# Fitting a nanobody to a bacterial acyl carrier protein

This site on a bacterial acyl carrier protein posed a mixed chemical problem: an acidic loop ran directly into a helix bearing hydrophobic side chains. A binder had to cover the nonpolar surface while compensating nearby charged and polar groups for any water it displaced.

Target sequence: MTKTEFLEELKEAMHRDEDLNEDMLLDDIDEWDSLAFVSVMVLYKNLFTLKITAEDLKNCQKVSDLINLAKLD

Starting nanobody: EVQLVESGGGVVQPGGSLRLSCAASGFEHRRYIMYWYRQAAGIERELIASIITPRLISYVDSVKGRFTISRDNSENTMYLQMNSLRAEDTGLYYCAALSSRRPSFELFWYWGQGTLVTVSS

Modelled complex:
């Protein structure tokens, strides 16, 4: 799965209409909240078989941090 | 105000099919995740399916391959297609939704009143 494909899946999981890019701060993204945490944890499990915790997500500051958690090929 | 209204329950023979619907209203611009739960007599309400997006769906093992959750393009109505029904699927089926609101990280659950499914010969 490419970086571009992952960002599209991430956008969809967050119920966000606008594109994401790796340089964006998560605090500037209105859809990045506790509901998104629920959705994104399921996304990582489904795409990568990864058990990401809410703590892991809280430690992320940029979209690039979410990319780095993923097992992209 | 938020309302979730289930429909489509009824009586069916084993091996039969039913399609449940859940109409959601009152969320306005708020985002939410939708779920199906069920409750048989004498046991706790159990999660059976969730839909975050049309491609991000989860099922409990006991219904995998028999039940299909879906949502229309408007995202106002969720469905549960139930095939190969068994007696143990009998119960009250609930639509549920989970939502939150910035800046609070508080999660809020909303529940329908349920629709009864009876599988009996």
């Amino acid at each position: 799965m490419t970086k571009t494909e992952f960002l599209e899946e991430l956008k969809e999981a967050m119920h966000r209409d606008e594109d994401l890019n790796e340089d964006m701060l998560l605090d500037d993204i209105d859809e990045w909240d506790s509901l998104a945490f629920v959705s994104v944890m399921v996304l990582y499990k489904n795409l990568f078989t990864l058990k990401i915790t809410a703590e892991d997500l809280k430690n992320c500051q940029k979209v690039s941090d979410l990319i780095n958690l993923a097992k992209l090929d | 105000e938020v309302q979730l209204v289930e429909s489509g329950g009824g009586v069916v023979q084993p091996g039969g099919s039913l399609r449940l619907s859940c109409a959601a209203s009152g969320f306005e611009h708020r985002r939410y995740i939708m779920y199906w739960y069920r409750q048989a007599a004498g046991i706790e309400r159990e999660l059976i399916a969730s839909i975050i997006t049309p491609r991000l769906i989860s099922y409990v093992d006991s219904v995998k391959g028999r039940f299909t959750i879906s949502r229309d393009n408007s995202e106002n109505t969720m469905y549960l297609q139930m095939n190969s029904l068994r007696a143990e699927d009998t119960g009250l089926y609930y639509c549920a939704a989970l939502s939150s609101r910035r800046p609070s990280f508080e999660l809020f659950w909303y529940w329908g009143q349920g629709t009864l499914v009876t599988v009996s010969s």

All structures and binding outcomes described here were computed, and none was measured. Residues are numbered sequentially along each chain, rather than by an antibody scheme.

In the starting model, binder Arg31 in CDR1 formed a salt bridge with target Asp33. Binder Ile33, Leu98 and Leu107 gathered around target Leu35, while CDR2 lay farther along that helix and CDR3 reached the acidic loop. Each step began from the parent, the best design up to that point.

## Step 1

Changing binder isoleucine 52 to threonine in CDR2 left predicted binding about the same. Thr52 kept the backbone hydrogen bond to target His15 and added a hydrogen bond to Ser39, but lost contact with Val42. The polar gain may have balanced the nonpolar loss. The parent was retained.

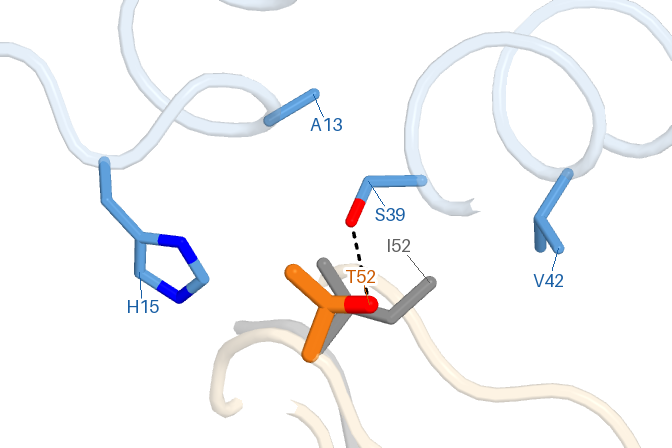
Binder isoleucine 52 to threonine, with the old side chain gray, the new one orange, and target residues including His15, Ser39 and Val42 blue. These views use one predicted model apiece and draw its polar contacts as dashes; a bond that most other predictions lack is treated as absent in the text.

## Step 2

Together, binder arginine 55 to histidine, leucine 56 to isoleucine and leucine 98 to phenylalanine were predicted to destabilize the complex severely. In the parent, Arg55 paired with target Glu9, Leu56 covered target Val42, Leu43 and Asn46, and Leu98 met target Leu35 and Val38. The variant could not be placed reliably and was dropped. Lost charge pairing and poorer hydrophobic fit were both possible causes.

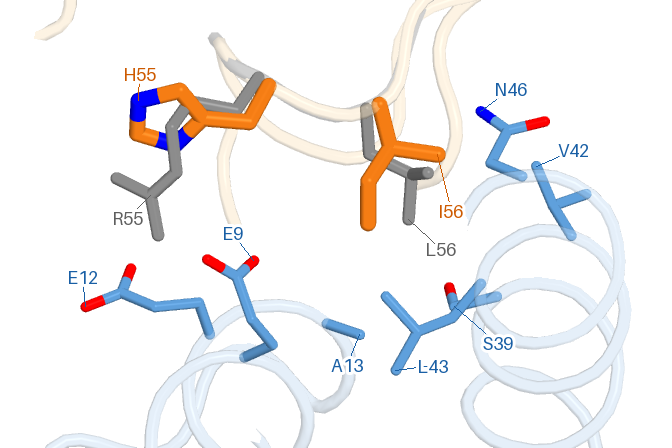
Binder leucine 56 to isoleucine and arginine 55 to histidine, overlaid on the parent's pose near target Glu9, Val42 and Leu43.

## Step 3

With serine 100 to phenylalanine in CDR3, the nanobody was expected to be a much weaker binder. Ser100 had hydrogen-bonded to target Asp33, which a phenyl ring cannot do. Crowding beside that aspartate seemed plausible, although the discarded variant gave no dependable structure to inspect.

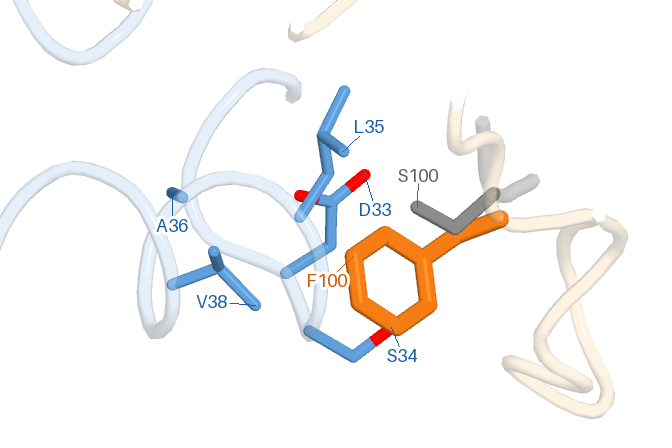
Binder serine 100 to phenylalanine, overlaid on the parent's pose near target Asp33, Ser34 and Leu35.

## Step 4

Binder phenylalanine 105 to tyrosine in CDR3 was computed to be roughly neutral. Phe105 had rested against target Asp33 and bonded through its backbone to Ser34, whereas the tyrosine only grazed Ser34. The contacts did not explain why this cost so little. The parent stayed.

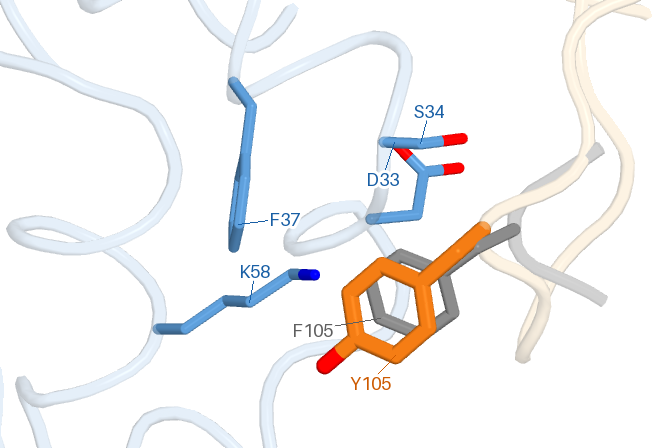
Binder phenylalanine 105 to tyrosine beside target Asp33, Ser34 and Phe37.

## Step 5

The modelled interaction held steady with binder serine 100 to glycine, arginine 102 to lysine and phenylalanine 105 to methionine. Gly100 gave up the hydrogen bond to target Asp33. Lys102 exchanged a salt bridge with target Asp30 for hydrogen bonds to the backbone of Asp27 and Ile29, and binder Met105 lay against target Asp33 and Ser34. Gains and losses may have cancelled, and nothing was carried forward.

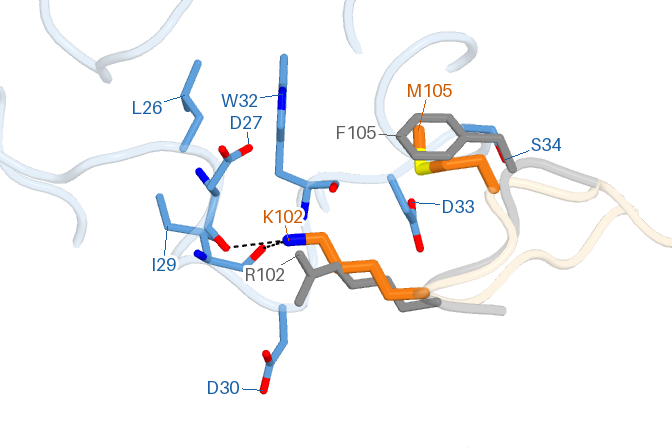
Binder arginine 102 to lysine and phenylalanine 105 to methionine near target Asp27, Ile29, Asp30 and Ser34.

## Step 6

Binder arginine 101 to aspartate made little difference to predicted binding and was not kept. Neither residue held a lasting contact with the target, which probably explained why this CDR3 position tolerated a negative charge despite the acidic site.

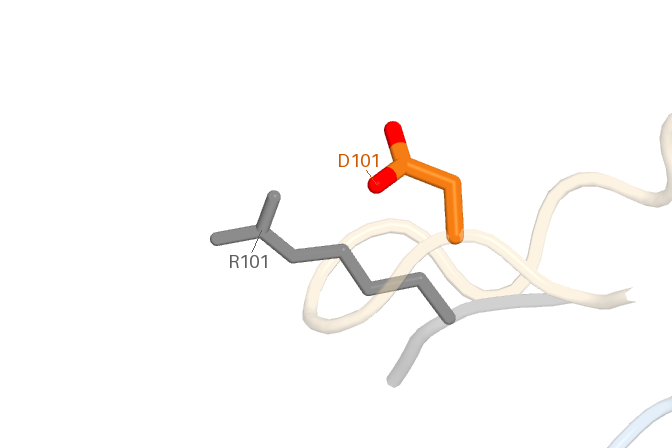
Binder arginine 101 to aspartate, with no target residue near enough to draw.

## Step 7

Combining binder tyrosine 32 to isoleucine, serine 58 to methionine and leucine 107 to threonine, one in each CDR, was predicted to diminish binding. Position 32 stayed peripheral, and position 58 lost a faint contact with target Val42. Thr107 still met target Ser34 and Leu35, perhaps offering the latter less nonpolar surface. The contacts identified no clear cause, and the parent stood.

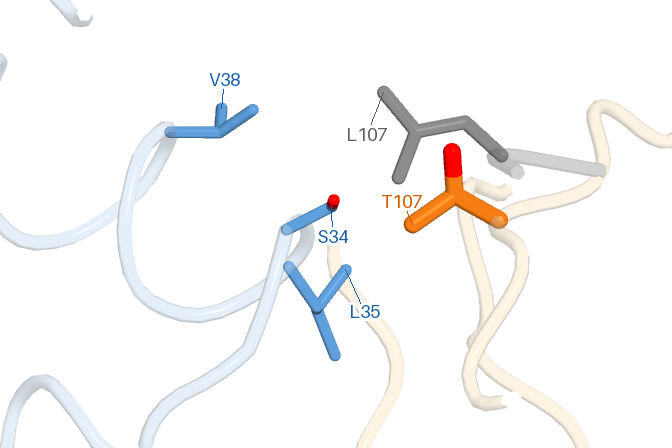
Binder leucine 107 to threonine beside target Ser34, Leu35 and Val38.

## Step 8

The modelled interaction got stronger with binder serine 58 to asparagine, arginine 101 to asparagine and phenylalanine 105 to tryptophan. Where Phe105 had covered only target Asp33, the larger indole spread across Trp32, Asp33, Ser34 and Phe37, and the backbone bond to Ser34 survived. Binder Asn58 brushed target Val42 and Asn46, while Asn101 had no stable partner. Broader aromatic packing was the likeliest explanation, though it was not tested alone. All three substitutions entered the new parent.

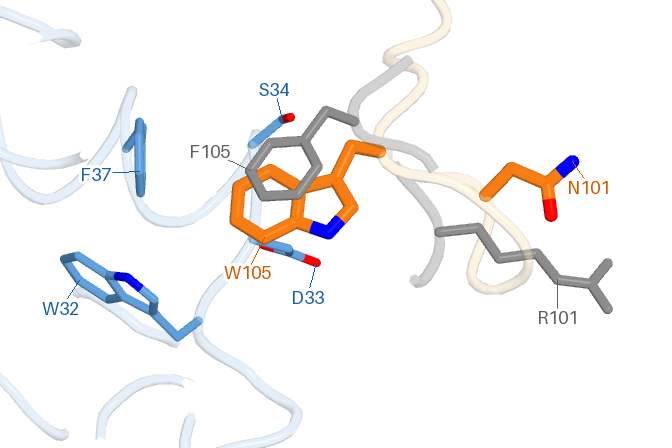
Binder phenylalanine 105 to tryptophan and arginine 101 to asparagine, with target Trp32, Asp33, Ser34 and Phe37.

## Step 9

Binder threonine 53 to serine in CDR2 was predicted to boost binding. Thr53 had skimmed target Glu12, Ala13 and His15; serine skimmed only Glu12, and binder Arg55 now leaned against that glutamate. Removing a methyl group may have let the loop settle nearer the acidic helix. Ser53 was carried forward.

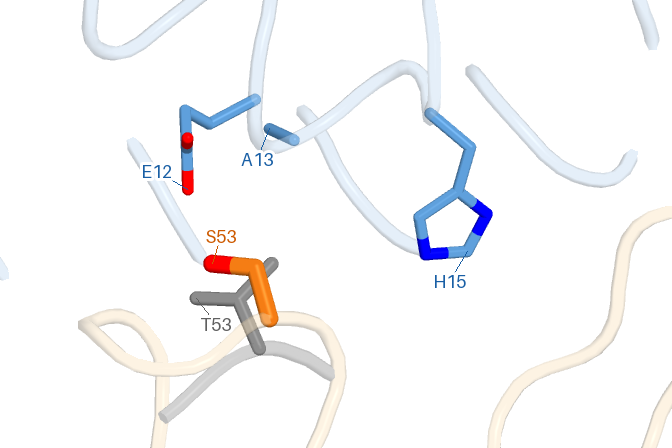
Binder threonine 53 to serine near target Glu12, Ala13 and His15.

## Step 10

Binder isoleucine 52 to threonine, arginine 102 to lysine and glutamate 106 to arginine were jointly computed to be unfavorable. Thr52 lost contact with target Val42, and Lys102 replaced a hydrogen bond to the backbone of target Asp30 with a salt bridge. Position 106 remained at the fringe of target Ser34. Since Thr52 alone had been neutral, suspicion fell on the CDR3 substitutions. The parent was unchanged.

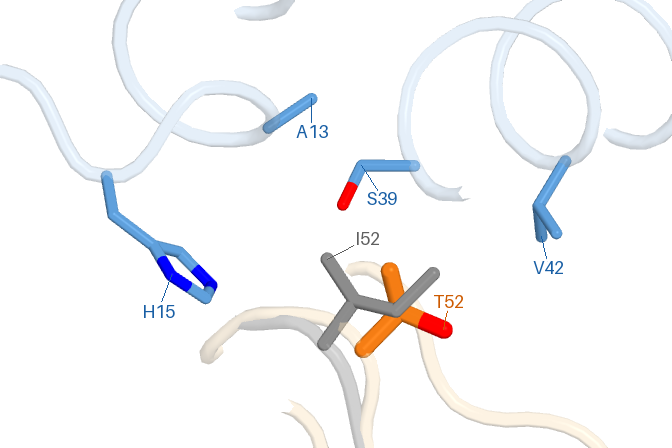
Binder isoleucine 52 to threonine near target His15, Ser39 and Val42.

## Step 11

A far weaker binder was expected from serine 53 to arginine, arginine 102 to lysine and tryptophan 105 to serine. Binder Arg53 gained a salt bridge with target Glu12, but Lys102 disengaged from the target. Ser105 kept only its backbone bond to target Ser34, surrendering all the indole's packing. The loosened CDR3 probably outweighed the new charge pair, and the variant was set aside.

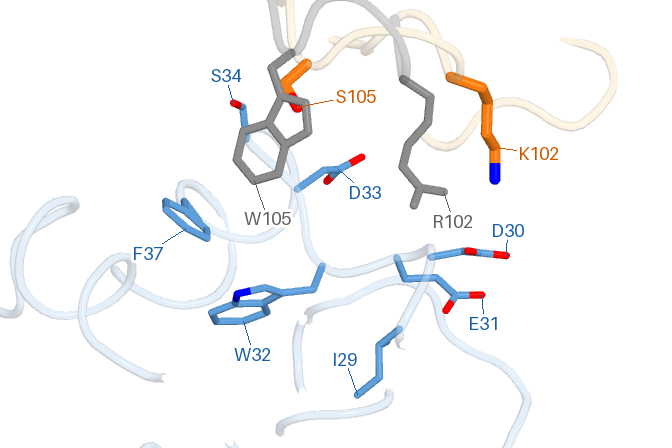
Binder tryptophan 105 to serine and arginine 102 to lysine near target Asp30, Trp32, Ser34 and Phe37.

## Step 12

Binder isoleucine 52 to threonine, isoleucine 57 to threonine and serine 100 to glycine were predicted to stabilize the complex. Thr52 again released target Val42, while Thr57 gained a backbone hydrogen bond to target Asn46. Gly100 lost the bond to target Asp33, but neighboring Asn101 now bonded through its backbone to target Ser34, as Trp105 ceased to do so. Binder Ile33 also reached target Ser39.

Glycine may have allowed CDR3 to reseat, although it had also appeared in the neutral combination of step 5 and could not be credited alone. This variant became the parent.

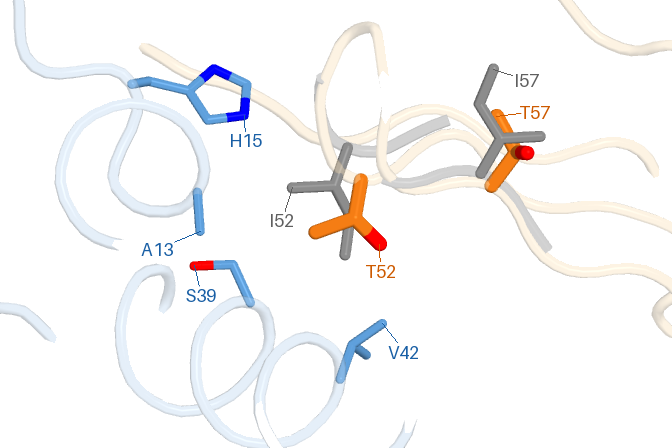
Binder isoleucine 52 to threonine and isoleucine 57 to threonine, with target His15, Ser39 and Val42.

## Step 13

The modelled interaction got much weaker with binder glycine 100 to histidine. The histidine touched target Asp33 and hydrogen-bonded to Ser34, yet binder Asn101 lost its backbone bonds to that serine. Together with the phenylalanine result, this suggested that a bulky ring here disturbed the loop even when it made contacts of its own. Gly100 stayed.

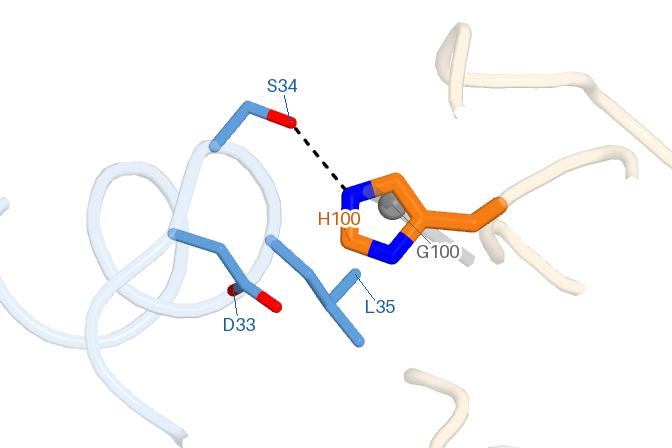
Binder glycine 100 to histidine beside target Asp33, Ser34 and Leu35.

## Step 14

Binder arginine 31 to isoleucine, threonine 57 to glutamine and arginine 102 to lysine were computed to be strongly unfavorable. Besides its salt bridge, Arg31 had hydrogen-bonded to the backbone of target Met14 and Glu31, and isoleucine's side chain could do neither. The parent's Thr57 and Arg102 had also made hydrogen bonds, so without a trustworthy bound structure the cause remained open. None was kept.

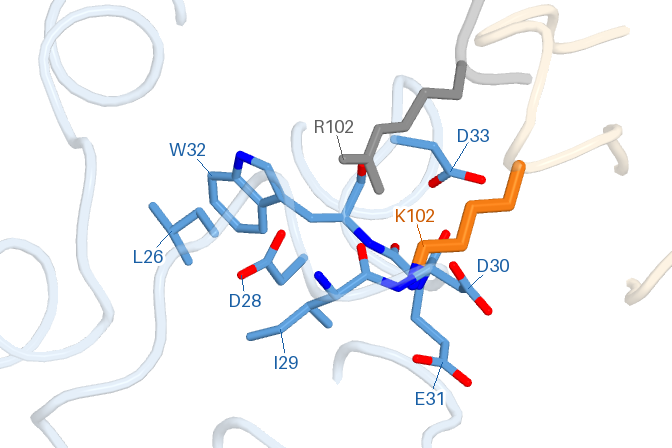
Binder arginine 102 to lysine, overlaid on the parent's pose near target Ile29, Asp30, Trp32 and Asp33.

## Step 15

Changing binder serine 53 to asparagine, serine 99 to threonine and arginine 102 to serine was predicted to diminish binding. Arg102 had hydrogen-bonded to the backbone of target Asp27, Ile29 and Trp32, whereas serine scarcely reached Asp33. Binder Asn53 bonded to the backbone of target Glu12, but Arg55 lost its salt bridge there. Thr99 remained marginal. Losing hold of the acidic loop was the probable cost, and the parent was retained.

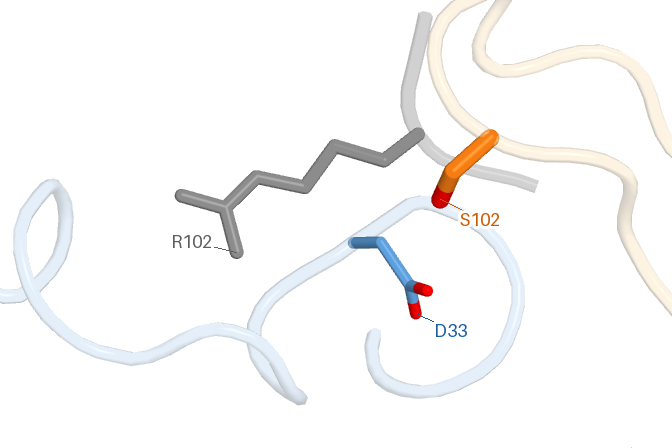
Binder arginine 102 to serine near target Asp33, with the parent overlaid on the new pose.

## Step 16

On its own, binder arginine 102 to serine was predicted to destabilize the complex greatly. Ser102 made no persistent contact, and Asn101 lost its bonds to target Ser34. The long arginine, which was kept, apparently tethered this part of CDR3 to the acidic loop. The other substitutions in step 15 may have cushioned its loss.

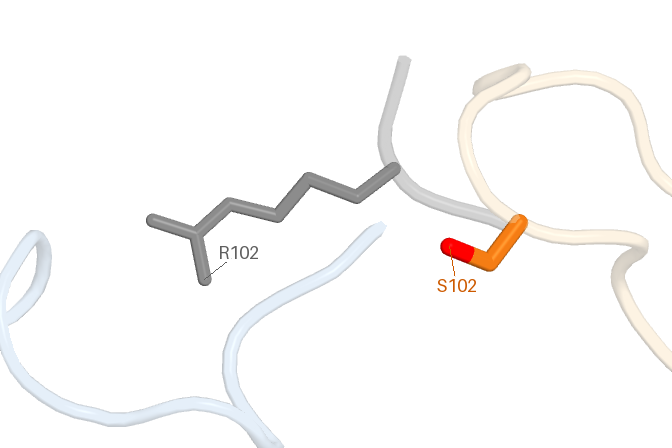
Binder arginine 102 to serine, with the parent overlaid on the new pose and no target residue near enough to draw.

## Step 17

Predicted binding was essentially unchanged by binder threonine 52 to valine. Valine kept the backbone bond to target His15 and the contact with Ser39, and added one with Val42. As in step 1, a hydroxyl seemed optional here. The parent kept Thr52.

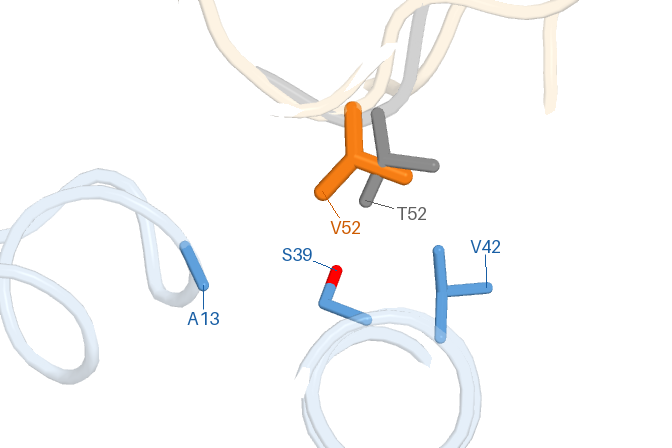
Binder threonine 52 to valine near target Ala13, Ser39 and Val42.

## Step 18

The modelled interaction got weaker with binder serine 99 to threonine, glutamate 106 to arginine and leucine 107 to phenylalanine. These CDR3 positions kept their respective contacts with target Leu35, Ser34, and Ser34 plus Val38, although binder Ile33 slipped off target Ser39. So little change did not clearly explain the outcome. The variant was not adopted.

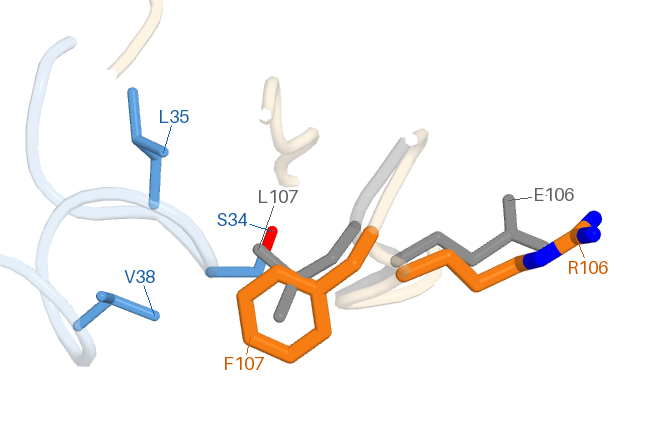
Binder leucine 107 to phenylalanine and glutamate 106 to arginine near target Ser34, Leu35 and Val38.

## The best design and what the target favored

The best design came from step 12 and was expected to be a much stronger binder than the start, with a confidently modelled interface. It carried Thr52, Ser53, Thr57, Asn58, Gly100, Asn101 and Trp105.

Final nanobody: EVQLVESGGGVVQPGGSLRLSCAASGFEHRRYIMYWYRQAAGIERELIASITSPRLTNYVDSVKGRFTISRDNSENTMYLQMNSLRAEDTGLYYCAALSGNRPSWELFWYWGQGTLVTVSS

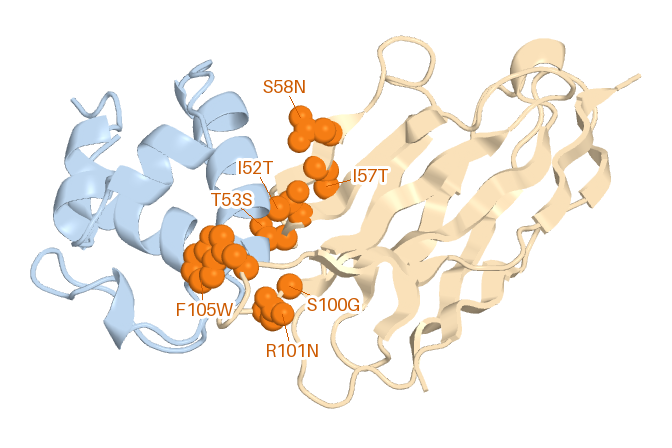
The final complex, with the target pale blue, the binder pale orange and side chains differing from the start as orange spheres.

At the acidic loop, the predictions favored long hydrogen-bond donors that reached the target's backbone. Binder Arg102 had the most direct support, while Arg31 made similar bonds but was never tested alone. Lysine at 102 appeared only in neutral or unfavorable combinations, and arginine at 106 only in unfavorable ones, so positive charge alone seemed insufficient.

Along the hydrophobic helix, the favored model placed binder Ile33, Leu56, Leu98 and Leu107 over the stretch from target Ser34 to Asn46, with the broad ring of Trp105 against target Trp32 and Phe37. In CDR2, it paired Arg55 with target Glu9 and Glu12, and Thr57 and Asn58 with target Asn46. Serine was preferred to threonine at binder position 53, while position 52 accepted isoleucine, threonine or valine.

Above all, the predictions favored keeping binder position 100 small, as glycine or serine, and argued against a ring there or a short side chain at 102. On less direct evidence, they also discouraged replacing Trp105 with a small polar residue.